The target is single-stranded DNA-binding protein, with this sequence: MGIQVEFNPDLALRDISEFKKGNRKVEECIPENLEAGKAYPFFKKDQRNYWLFGEIPLLQTKGNGVLSRPRASIVMLEATHFLVDGEVYTRGKYKVVEVFRDNKIYFEGLDRVGSKNF

The starting design is a 94-residue minibinder: GNLVITIEVIVQNLRVDEPGTVYLEQEIDGLRIEYFFEIERESENLTLITVEIRVGDPRATIHDRRVQRAVSEALLFLIRLLRGKPARIRPRVN

The two are predicted to dock like this:
Amino acid sequence: MGIQVEFNPDLALRDISEFKKGNRKVEECIPENLEAGKAYPFFKKDQRNYWLFGEIPLLQTKGNGVLSRPRASIVMLEATHFLVDGEVYTRGKYKVVEVFRDNKIYFEGLDRVGSKNF
Amino acid sequence: GNLVITIEVIVQNLRVDEPGTVYLEQEIDGLRIEYFFEIERESENLTLITVEIRVGDPRATIHDRRVQRAVSEALLFLIRLLRGKPARIRPRVN
């Protein structure tokens, strides 16, 4: 059984430019104007297991070993796993707690924090 | 062996003359988590911050939700501590 995505200490979404280029759906991306106190939908491939109602980072990612940037802290309000043609997906909503505007921090593969052979 | 997660942070343009260690612990649903923060001078204008997250039950693995919560809290702490500073975070597992 594939449990390789059980360790999800953050929500990682793509830059909005990937939606604008037609490569991603808008819910796979971070909205342009994040505002503290507002909730937004998200959509991810695979089974993701987030800490519900806990504060976690929202990271901007480029995928596959590319450096990620913190964009906000959020509270995950809901997350639902569902199947489409045998593939598992996760969708839900998060509420922004704090927007990080002066972010010069880069994470080297946050997927690799405590994550080996997942 | 008990699970240990180490997060190394290199902070640019910060000098620390005296090395420091901060110890914190918490209990999440019966699981003891220990945090060791070490701050030391890497070079003249670089500071190394090392965060060790030690899990207090040898049966607990990286898949334990309480471990996930501890990591989430540590990451947010580091993001807020370093806000506005050039920094590079290198996670590793020992």
């Amino acid at each position: 059984m594939g449990i390789q995505v059980e360790f999800n200490p953050d929500l990682a979404l793509r830059d909005i430019s990937e939606f604008k280029k037609g490569n991603r759906k808008v819910e796979e991306c971070i909205p342009e104007n994040l505002e503290a106190g507002k909730a937004y939908p998200f959509f991810k491939k695979d089974q993701r297991n987030y800490w519900l109602f806990g504060e976690i980072p929202l990271l901007q990612t480029k995928g596959n070993g590319v450096l990620s940037r913190p964009r906000a802290s959020i509270v995950m309000l809901e997350a639902t796993h569902f199947l489409v043609d045998g593939e598992v997906y996760t969708r839900g909503k998060y509420k922004v707690v704090e927007v990080f505007r002066d972010n010069k921090i880069y994470f080297e593969g946050l997927d690799r924090v405590g994550s080996k052979n997942f | 062996g008990n699970l240990v997660i180490t997060i190394e942070v290199i902070v640019q343009n910060l000098r620390v003359d005296e090395p420091g260690t901060v110890y914190l612990e918490q209990e999440i649903d019966g699981l003891r988590i220990e945090y060791f923060f070490e701050i030391e001078r890497e070079s003249e204008n670089l500071t190394l911050i090392t965060v060790e997250i030690r899990v207090g039950d040898p049966r607990a693995t990286i898949h334990d939700r309480r471990v996930q919560r501890a990591v989430s809290e540590a990451l947010l702490f580091l993001i807020r501590l370093l806000r506005g500073k050039p920094a590079r975070i290198r996670p590793r597992v020992n």

The site combines target strands, bearing Glu55, Ile56, Pro57 and Ile105 to Phe107, with loops bearing Phe7, Pro9 and Trp51. The binder meets it mainly with its first helix and fifth strand. Every structure and outcome here is a computational prediction, and none comes from an assay.

## Mutant 1: Leu76Tyr

Problem. Binder Leu76, in the helix, rests against target Glu55, Ile56, Pro57 and Ser73. Is the prediction for Leu76Tyr better, worse or a tie?

Solution. Far worse. The model cannot place this mutant with confidence, so its contacts are unknown. The phenol ring may be too bulky for the space leucine fills.

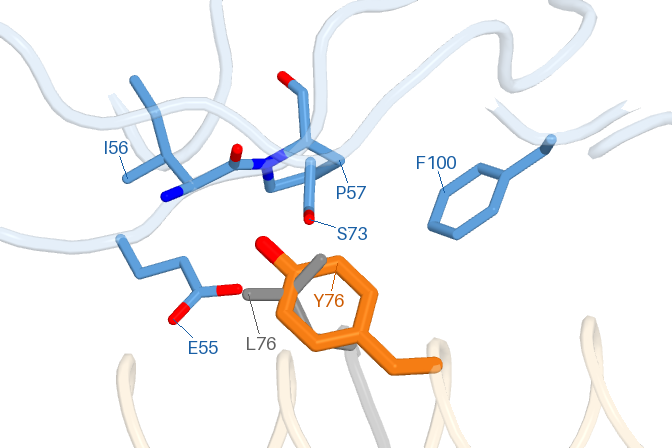
Leu76Tyr beside target Glu55, Ile56, Pro57 and Ser73, with the old side chain gray, the new one orange and target residues blue. The close-ups each come from a single predicted structure, whose polar contacts are dashed; the text counts only contacts that most of the models share.

## Mutant 2: Ser72Tyr

Problem. The helix's Ser72 hydrogen-bonds to the backbone of target Pro9 and touches Trp51. Can Ser72Tyr be expected to benefit binding?

Solution. No, it is predicted to be highly detrimental. Tyrosine reaches target Phe7, Pro9, Trp51 and Ile56 and bonds to the Trp51 backbone, but the Pro9 bond disappears and the binder moves. There is probably room only for something small.

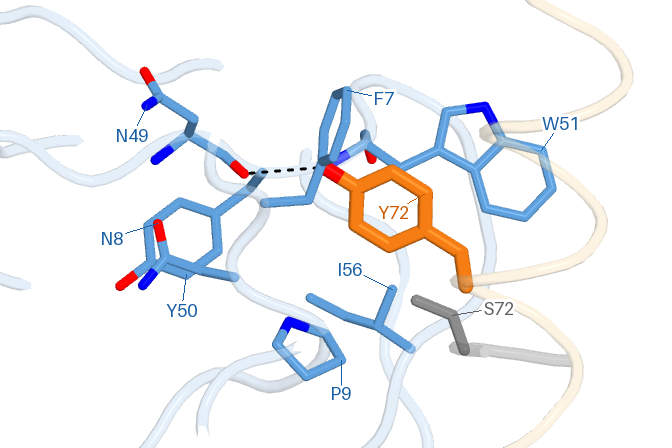
Ser72Tyr with target Phe7, Pro9, Trp51 and Ile56.

## Mutant 3: Ile89Asp

Problem. In the fifth strand, binder Ile89 touches target Ile105 and Phe107 and pairs its backbone with Tyr106 and Glu108. How would Ile89Asp fare against the running best?

Solution. Likely on par. Aspartate keeps no lasting contact, and the binder settles differently. Its Val9 and Val11 now meet target Phe107 and Ile105, perhaps compensating, so the tie does not show that aspartate suits the original arrangement.

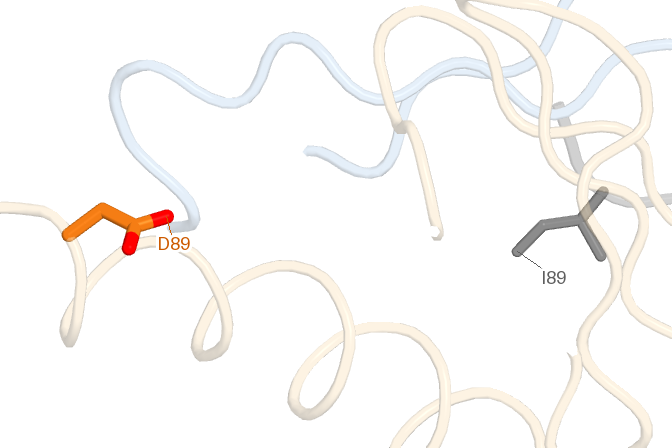
Ile89Asp, with the old binder overlaid on the new pose and no target residue near enough to draw.

## Mutant 4: Ile62Leu

Problem. Ile62, in a binder loop, leans on target Phe7. Is predicted binding diminished by Ile62Leu?

Solution. Yes, diminished. Leucine only grazes target Phe7 and Val113, the binder shifts, and its Ile89 loses contact with target Ile105 and Tyr106. These side chains are isomers, so the branching pattern probably matters.

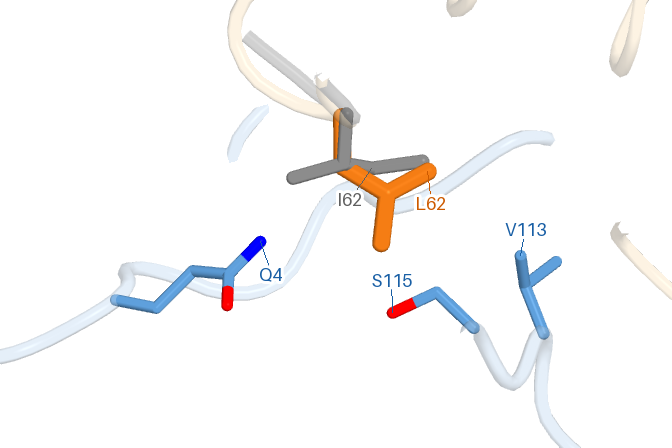
Ile62Leu near target Gln4, Val113 and Ser115, with the old binder overlaid on the new pose.

## Mutant 5: Ile79Val

Problem. The helix's Ile79 nestles among target Pro57, Pro70, Phe100, Ile105 and Phe107. Is Ile79Val predicted to bind more strongly?

Solution. No, it appears comparable, and isoleucine stays. Valine gives up Pro57 and Ile105 but keeps Pro70 and both phenylalanines, which apparently suffices in this hydrophobic pocket.

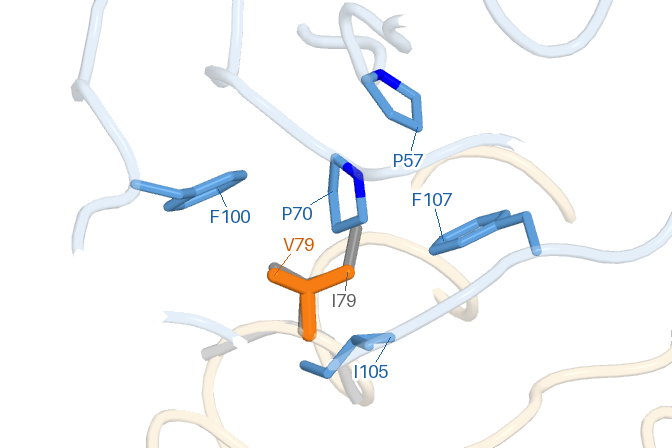
Ile79Val among target Pro57, Pro70, Phe100, Ile105 and Phe107.

## Mutant 6: Val93His

Problem. Val93, near the binder's C-terminus, has no consistent target partner. Does Val93His improve predicted binding?

Solution. No, it stays about the same. Histidine finds no partner either. The binder repositions, its Glu8 and Ile10 pairing with the backbone of target Asp111 and Glu108 while some fifth-strand contacts lapse. The gains and losses may cancel.

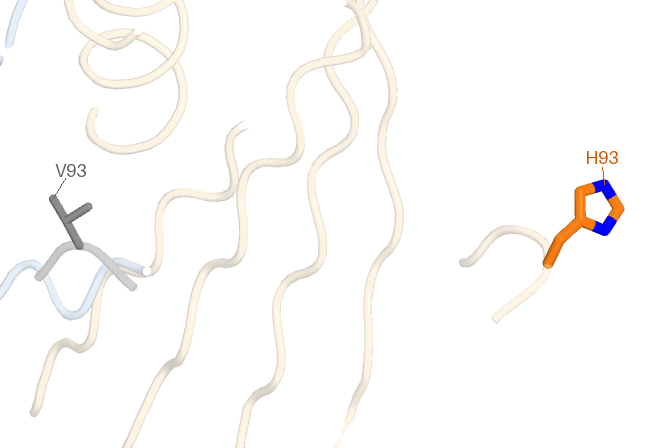
Val93His, with the old binder overlaid on the new pose and no target residue within drawing range.

## Mutant 7: Glu73Asp

Problem. The helix's Glu73 lies against target Trp51. Which prediction fits Glu73Asp: better, worse or tie?

Solution. Worse. Aspartate hardly reaches Trp51, and the binder moves. The charge is unchanged, so glutamate's extra methylene probably supplies the reach needed to meet the ring.

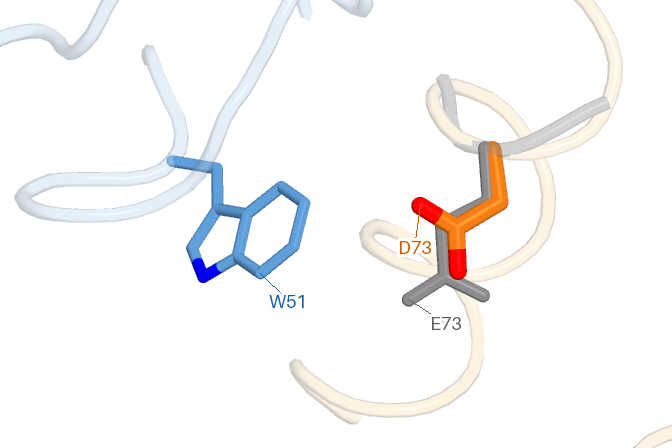
Glu73Asp beside target Trp51.

## Mutant 8: Leu75Ile

Problem. From the helix, Leu75 bridges target Pro9, Pro57 and Phe107. Can Leu75Ile be regarded as beneficial in the model?

Solution. No, it is detrimental. Isoleucine retains only Phe107, and binder Glu73 loses target Trp51. Leucine branches farther from the backbone, which seemingly lets it reach both prolines.

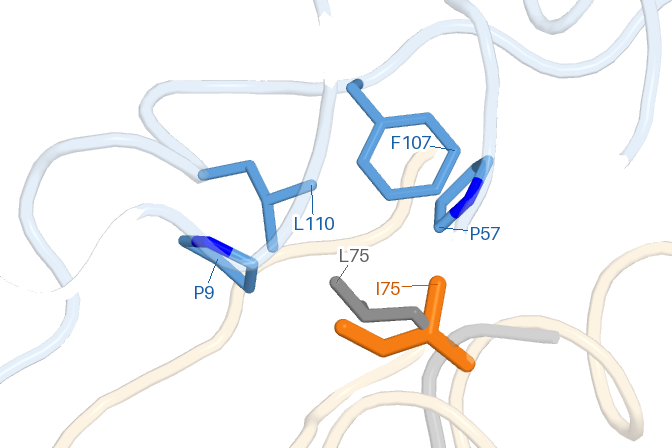
Leu75Ile with target Pro9, Pro57, Phe107 and Leu110.

## Mutant 9: Leu76Lys

Problem. Binder Leu76 touches acidic Glu55 on the target, along with Ile56, Pro57 and Ser73. Were the binder to carry Leu76Lys, how would it fare?

Solution. Likely far worse than the running best. No reliable placement emerges. Burying a charge beside Ile56 and Pro57 probably costs more than any attraction to Glu55 repays.

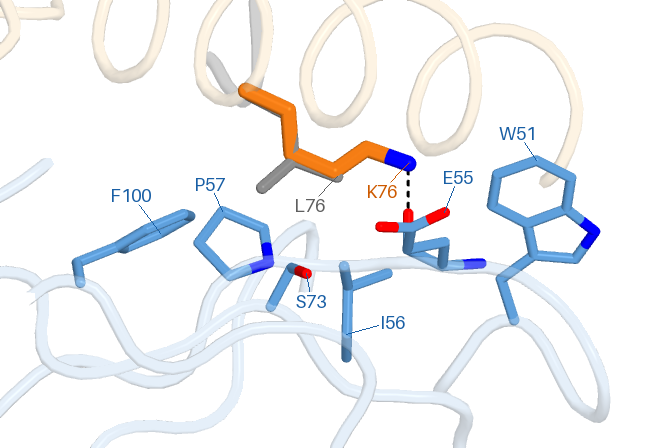
Leu76Lys near target Glu55, Ile56, Pro57 and Ser73.

## Mutant 10: Val93Lys

Problem. Binder Val93, at the far end of the fifth strand, makes no lasting contact. Does Val93Lys diminish predicted binding?

Solution. Yes, it does. Lysine also lacks a stable partner. Binder Val71 loses target Phe7 while binder Ile5 gains target Phe118, but these changes do not clearly explain the decline.

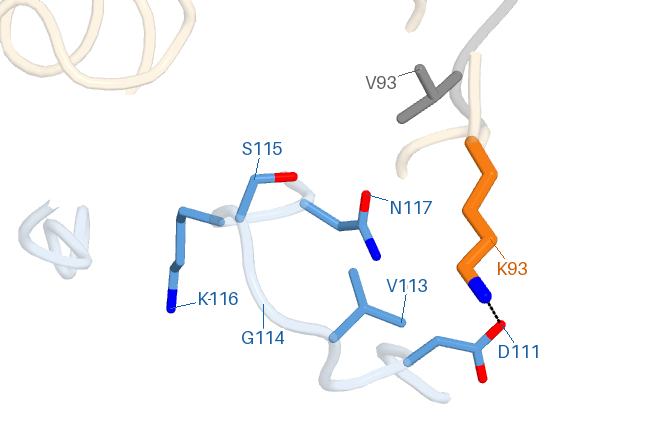
Val93Lys near target Asp111 and Val113 through Asn117.

## Mutant 11: Leu75Ala

Problem. Binder Leu75 spans target Pro9, Pro57 and Phe107. Is Leu75Ala expected to bind more strongly?

Solution. No, it appears to bind more weakly. Alanine keeps only Phe107, and binder Glu73 again loses target Trp51, although binder Pro91 and Val93 gain contacts. As with isoleucine, failing to reach the target's prolines is the likely cost.

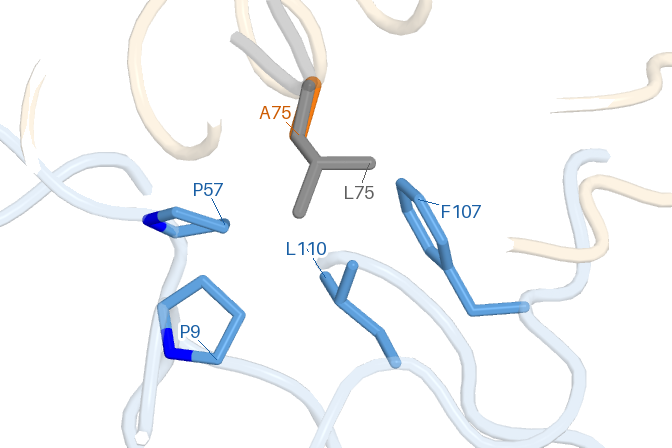
Leu75Ala with target Pro9, Pro57, Phe107 and Leu110.

## Mutant 12: Pro91Ile

Problem. Pro91, in the binder's fifth strand, just brushes target Glu108 and Gly109. Does Pro91Ile make for better binding in the model?

Solution. Yes, predicted binding goes up, and this mutant becomes the running best. Isoleucine lies against target Leu110 and forms a backbone hydrogen bond with Asp111. It offers a hydrophobic, strand-friendly side chain and the amide hydrogen that proline lacks, and both may help.

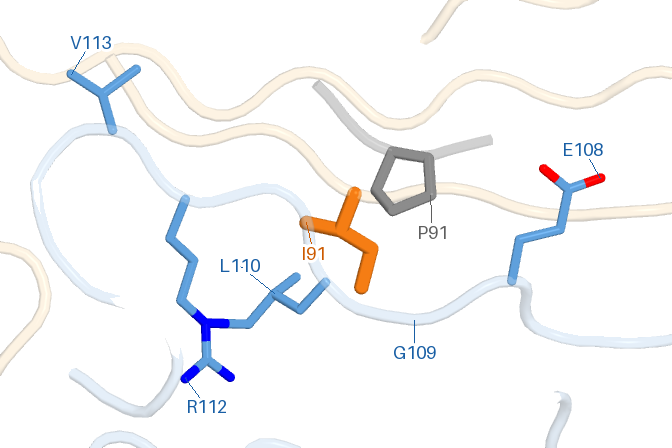
Pro91Ile alongside target Glu108, Gly109 and Leu110.

## Mutant 13: Leu76Phe

Problem. In the running best, now carrying Ile91, Leu76 still meets target Glu55, Ile56, Pro57 and Ser73. Is the forecast for Leu76Phe better, worse or a tie?

Solution. Far worse. Phenylalanine keeps those neighbors and adds Phe100, but binder His63 and Gln68 lose backbone hydrogen bonds to target Val5 and Asn8. The ring may lever the helix away. Together with tyrosine and lysine, it suggests a need for a compact, nonpolar side chain.

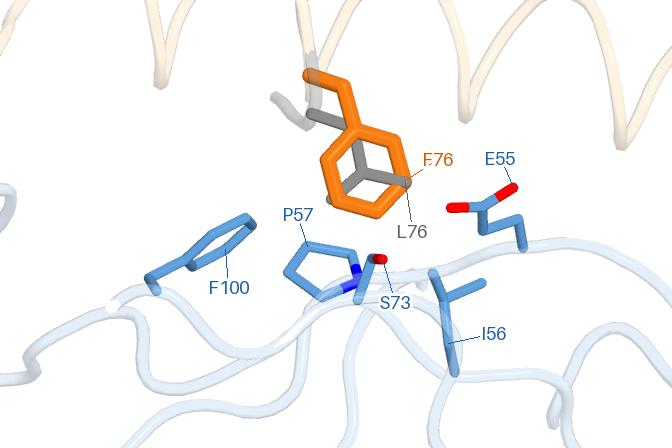
Leu76Phe among target Glu55, Ile56, Pro57, Ser73 and Phe100.

## Mutant 14: Ser72Phe

Problem. Binder Ser72 bonds to the backbone of target Pro9 and now touches Pro9, Trp51 and Ile56. Can Ser72Phe be expected to help engage the target?

Solution. No, the model finds it very detrimental. Phenylalanine contacts target Phe7, Pro9, Asp10, Ile56 and Pro57 but has no hydroxyl for the bond, and binder Gln68 lets go of target Asn8. Like tyrosine, it probably crowds a tight spot.

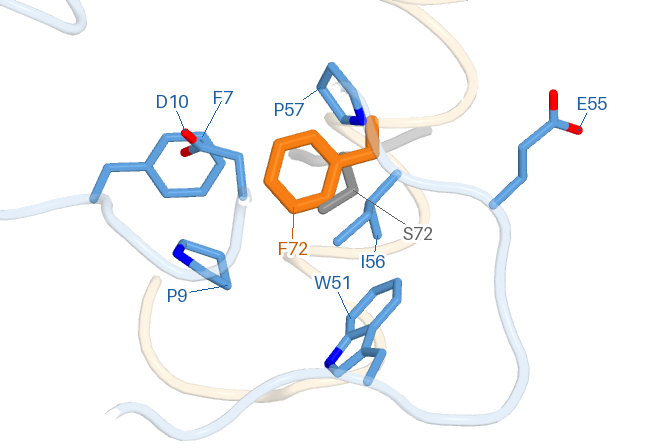
Ser72Phe with target Phe7, Pro9, Asp10, Ile56 and Pro57.

## Mutant 15: Ile91Phe

Problem. Binder Ile91 touches target Leu110 and pairs with the Asp111 backbone. How would Ile91Phe compare with the running best?

Solution. Likely on par, so Ile91 stays. Phenylalanine loses the Asp111 bond but keeps Leu110 and adds Phe107. Extra hydrophobic contact may offset the missing bond.

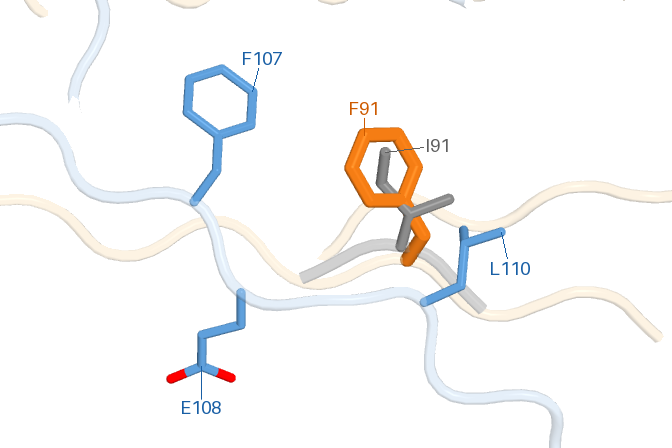
Ile91Phe beside target Phe107, Glu108 and Leu110.

## Mutant 16: Ile91Lys

Problem. Binder Ile91 again starts against target Leu110, with its backbone bonded to Asp111. Is modelled binding diminished by Ile91Lys?

Solution. Yes, diminished. Lysine only skims target Pro9, Gly109, Leu110 and Phe118, and binder Leu75 loses target Pro57. Phenylalanine also lacked the Asp111 bond yet tied, so losing firm hydrophobic contact is the likelier cause.

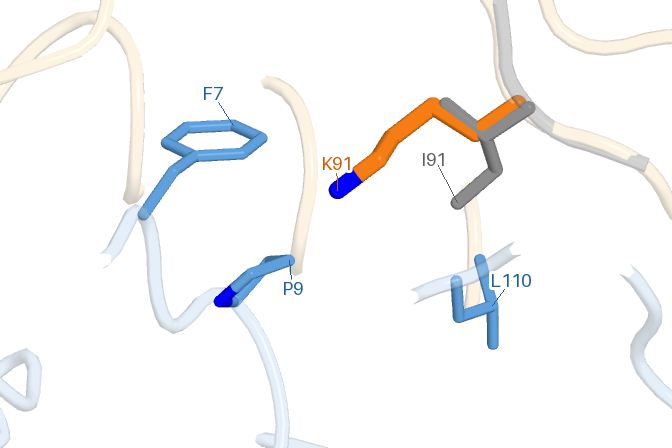
Ile91Lys near target Phe7, Pro9 and Leu110.

## Mutant 17: Arg65Val

Problem. Arg65, early in the binder's helix, makes only glancing contact with target Asn49. Is Arg65Val predicted to bind more strongly?

Solution. Yes, it appears to, and Pro91Ile + Arg65Val becomes the running best. Valine settles against target Trp51. Binder Ile5 and His63 gain target Phe7 and Glu6, and binder Arg90 forms a salt bridge with target Asp111. A compact hydrophobic group probably suits the indole ring better than a long, charged chain.

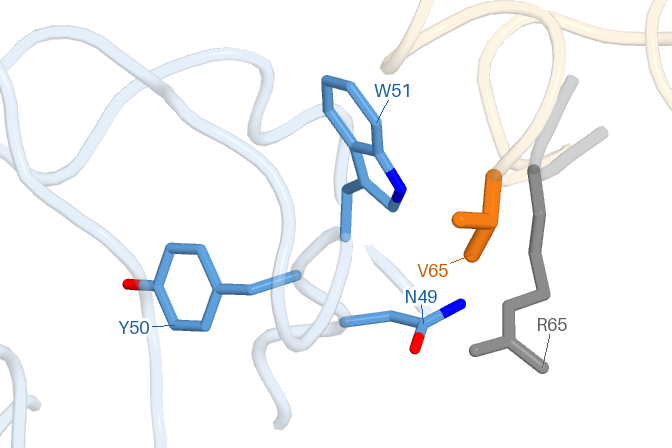
Arg65Val beside target Asn49, Tyr50 and Trp51.

## Mutant 18: Val93Trp

Problem. In the running best, binder Val93 now touches target Leu110 and pairs its backbone with Asp111 and Val113. Does Val93Trp raise predicted binding?

Solution. No, it stays about the same, and valine remains. Tryptophan trades those contacts for target Phe7, which binder Ile5 loses. The exchange seems roughly even.

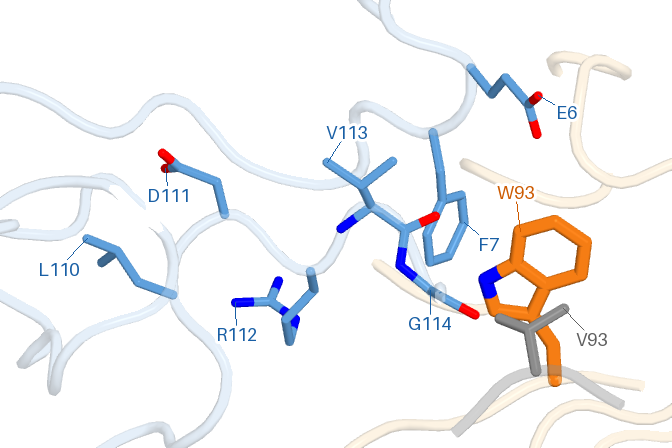
Val93Trp with target Phe7, Leu110, Asp111 and Val113.

## Mutant 19: Val71Arg

Problem. The helix's Val71 sits against target Phe7 and Pro9. What is the prediction for Val71Arg: better, worse or tie?

Solution. Far worse. Arginine keeps Pro9 and forms a salt bridge with target Asp10, but loses Phe7. Binder Ile5 also loses Phe7, and binder Gln68 releases target Asn8. The new charge pair apparently cannot make up for disturbing this loop.

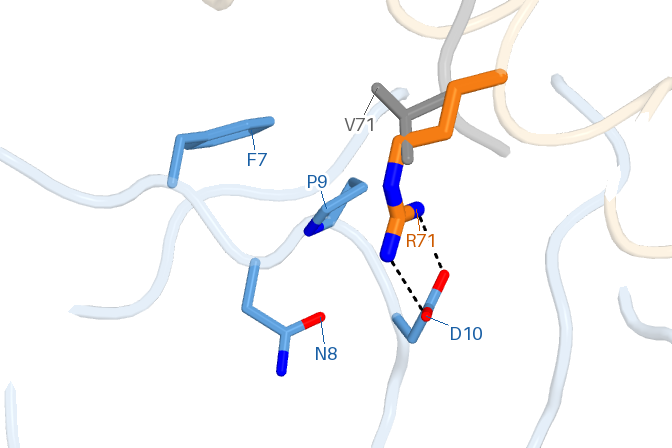
Val71Arg with target Phe7, Asn8, Pro9 and Asp10.

## What the target favors

The best design overall carries Pro91Ile + Arg65Val. It is predicted to bind far better than the starting design, with a confidently modelled interface.

Its sequence is: GNLVITIEVIVQNLRVDEPGTVYLEQEIDGLRIEYFFEIERESENLTLITVEIRVGDPRATIHDVRVQRAVSEALLFLIRLLRGKPARIRIRVN

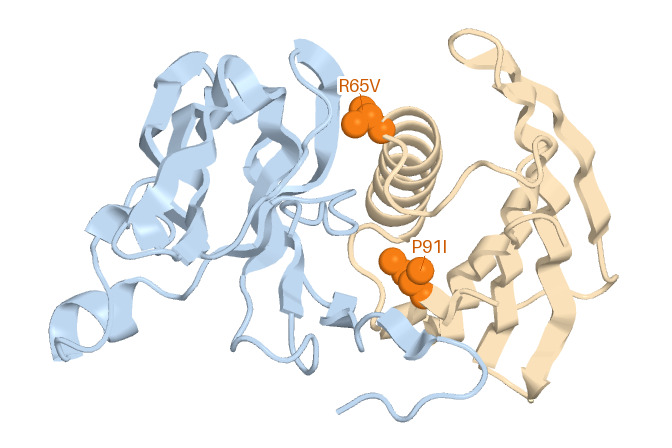
The whole final complex, with the target pale blue, the binder pale orange and the side chains that differ from the start as orange spheres.

The predictions favor a closely fitted binder helix. They favor leucine at 76 against target Ile56 and Pro57, leucine at 75 spanning Pro9, Pro57 and Phe107, and a small serine at 72 bonding to the Pro9 backbone. Position 79 accepts isoleucine or valine. Target Phe7 is well served by binder Ile62 and Val71, and target Trp51 by binder Val65 and Glu73. Binder Gln68 bonds to the target's Asn8 backbone and binder Arg80 forms salt bridges with target Glu55 and Glu98, though neither position was varied.

Along the fifth strand, the favored design pairs its backbone with the target's and places a hydrophobic residue at 91 against target Leu110, where isoleucine and phenylalanine do about equally well. Positions 89 and 93 tolerate some edits, though with rearranged contacts.

The predictions argue against aromatic rings at 72 and 76, positive charges at 71, 76, 91 and 93, and shorter or differently branched side chains at 62, 73 and 75. Added contacts seem to help only when the rest of the interface stays seated.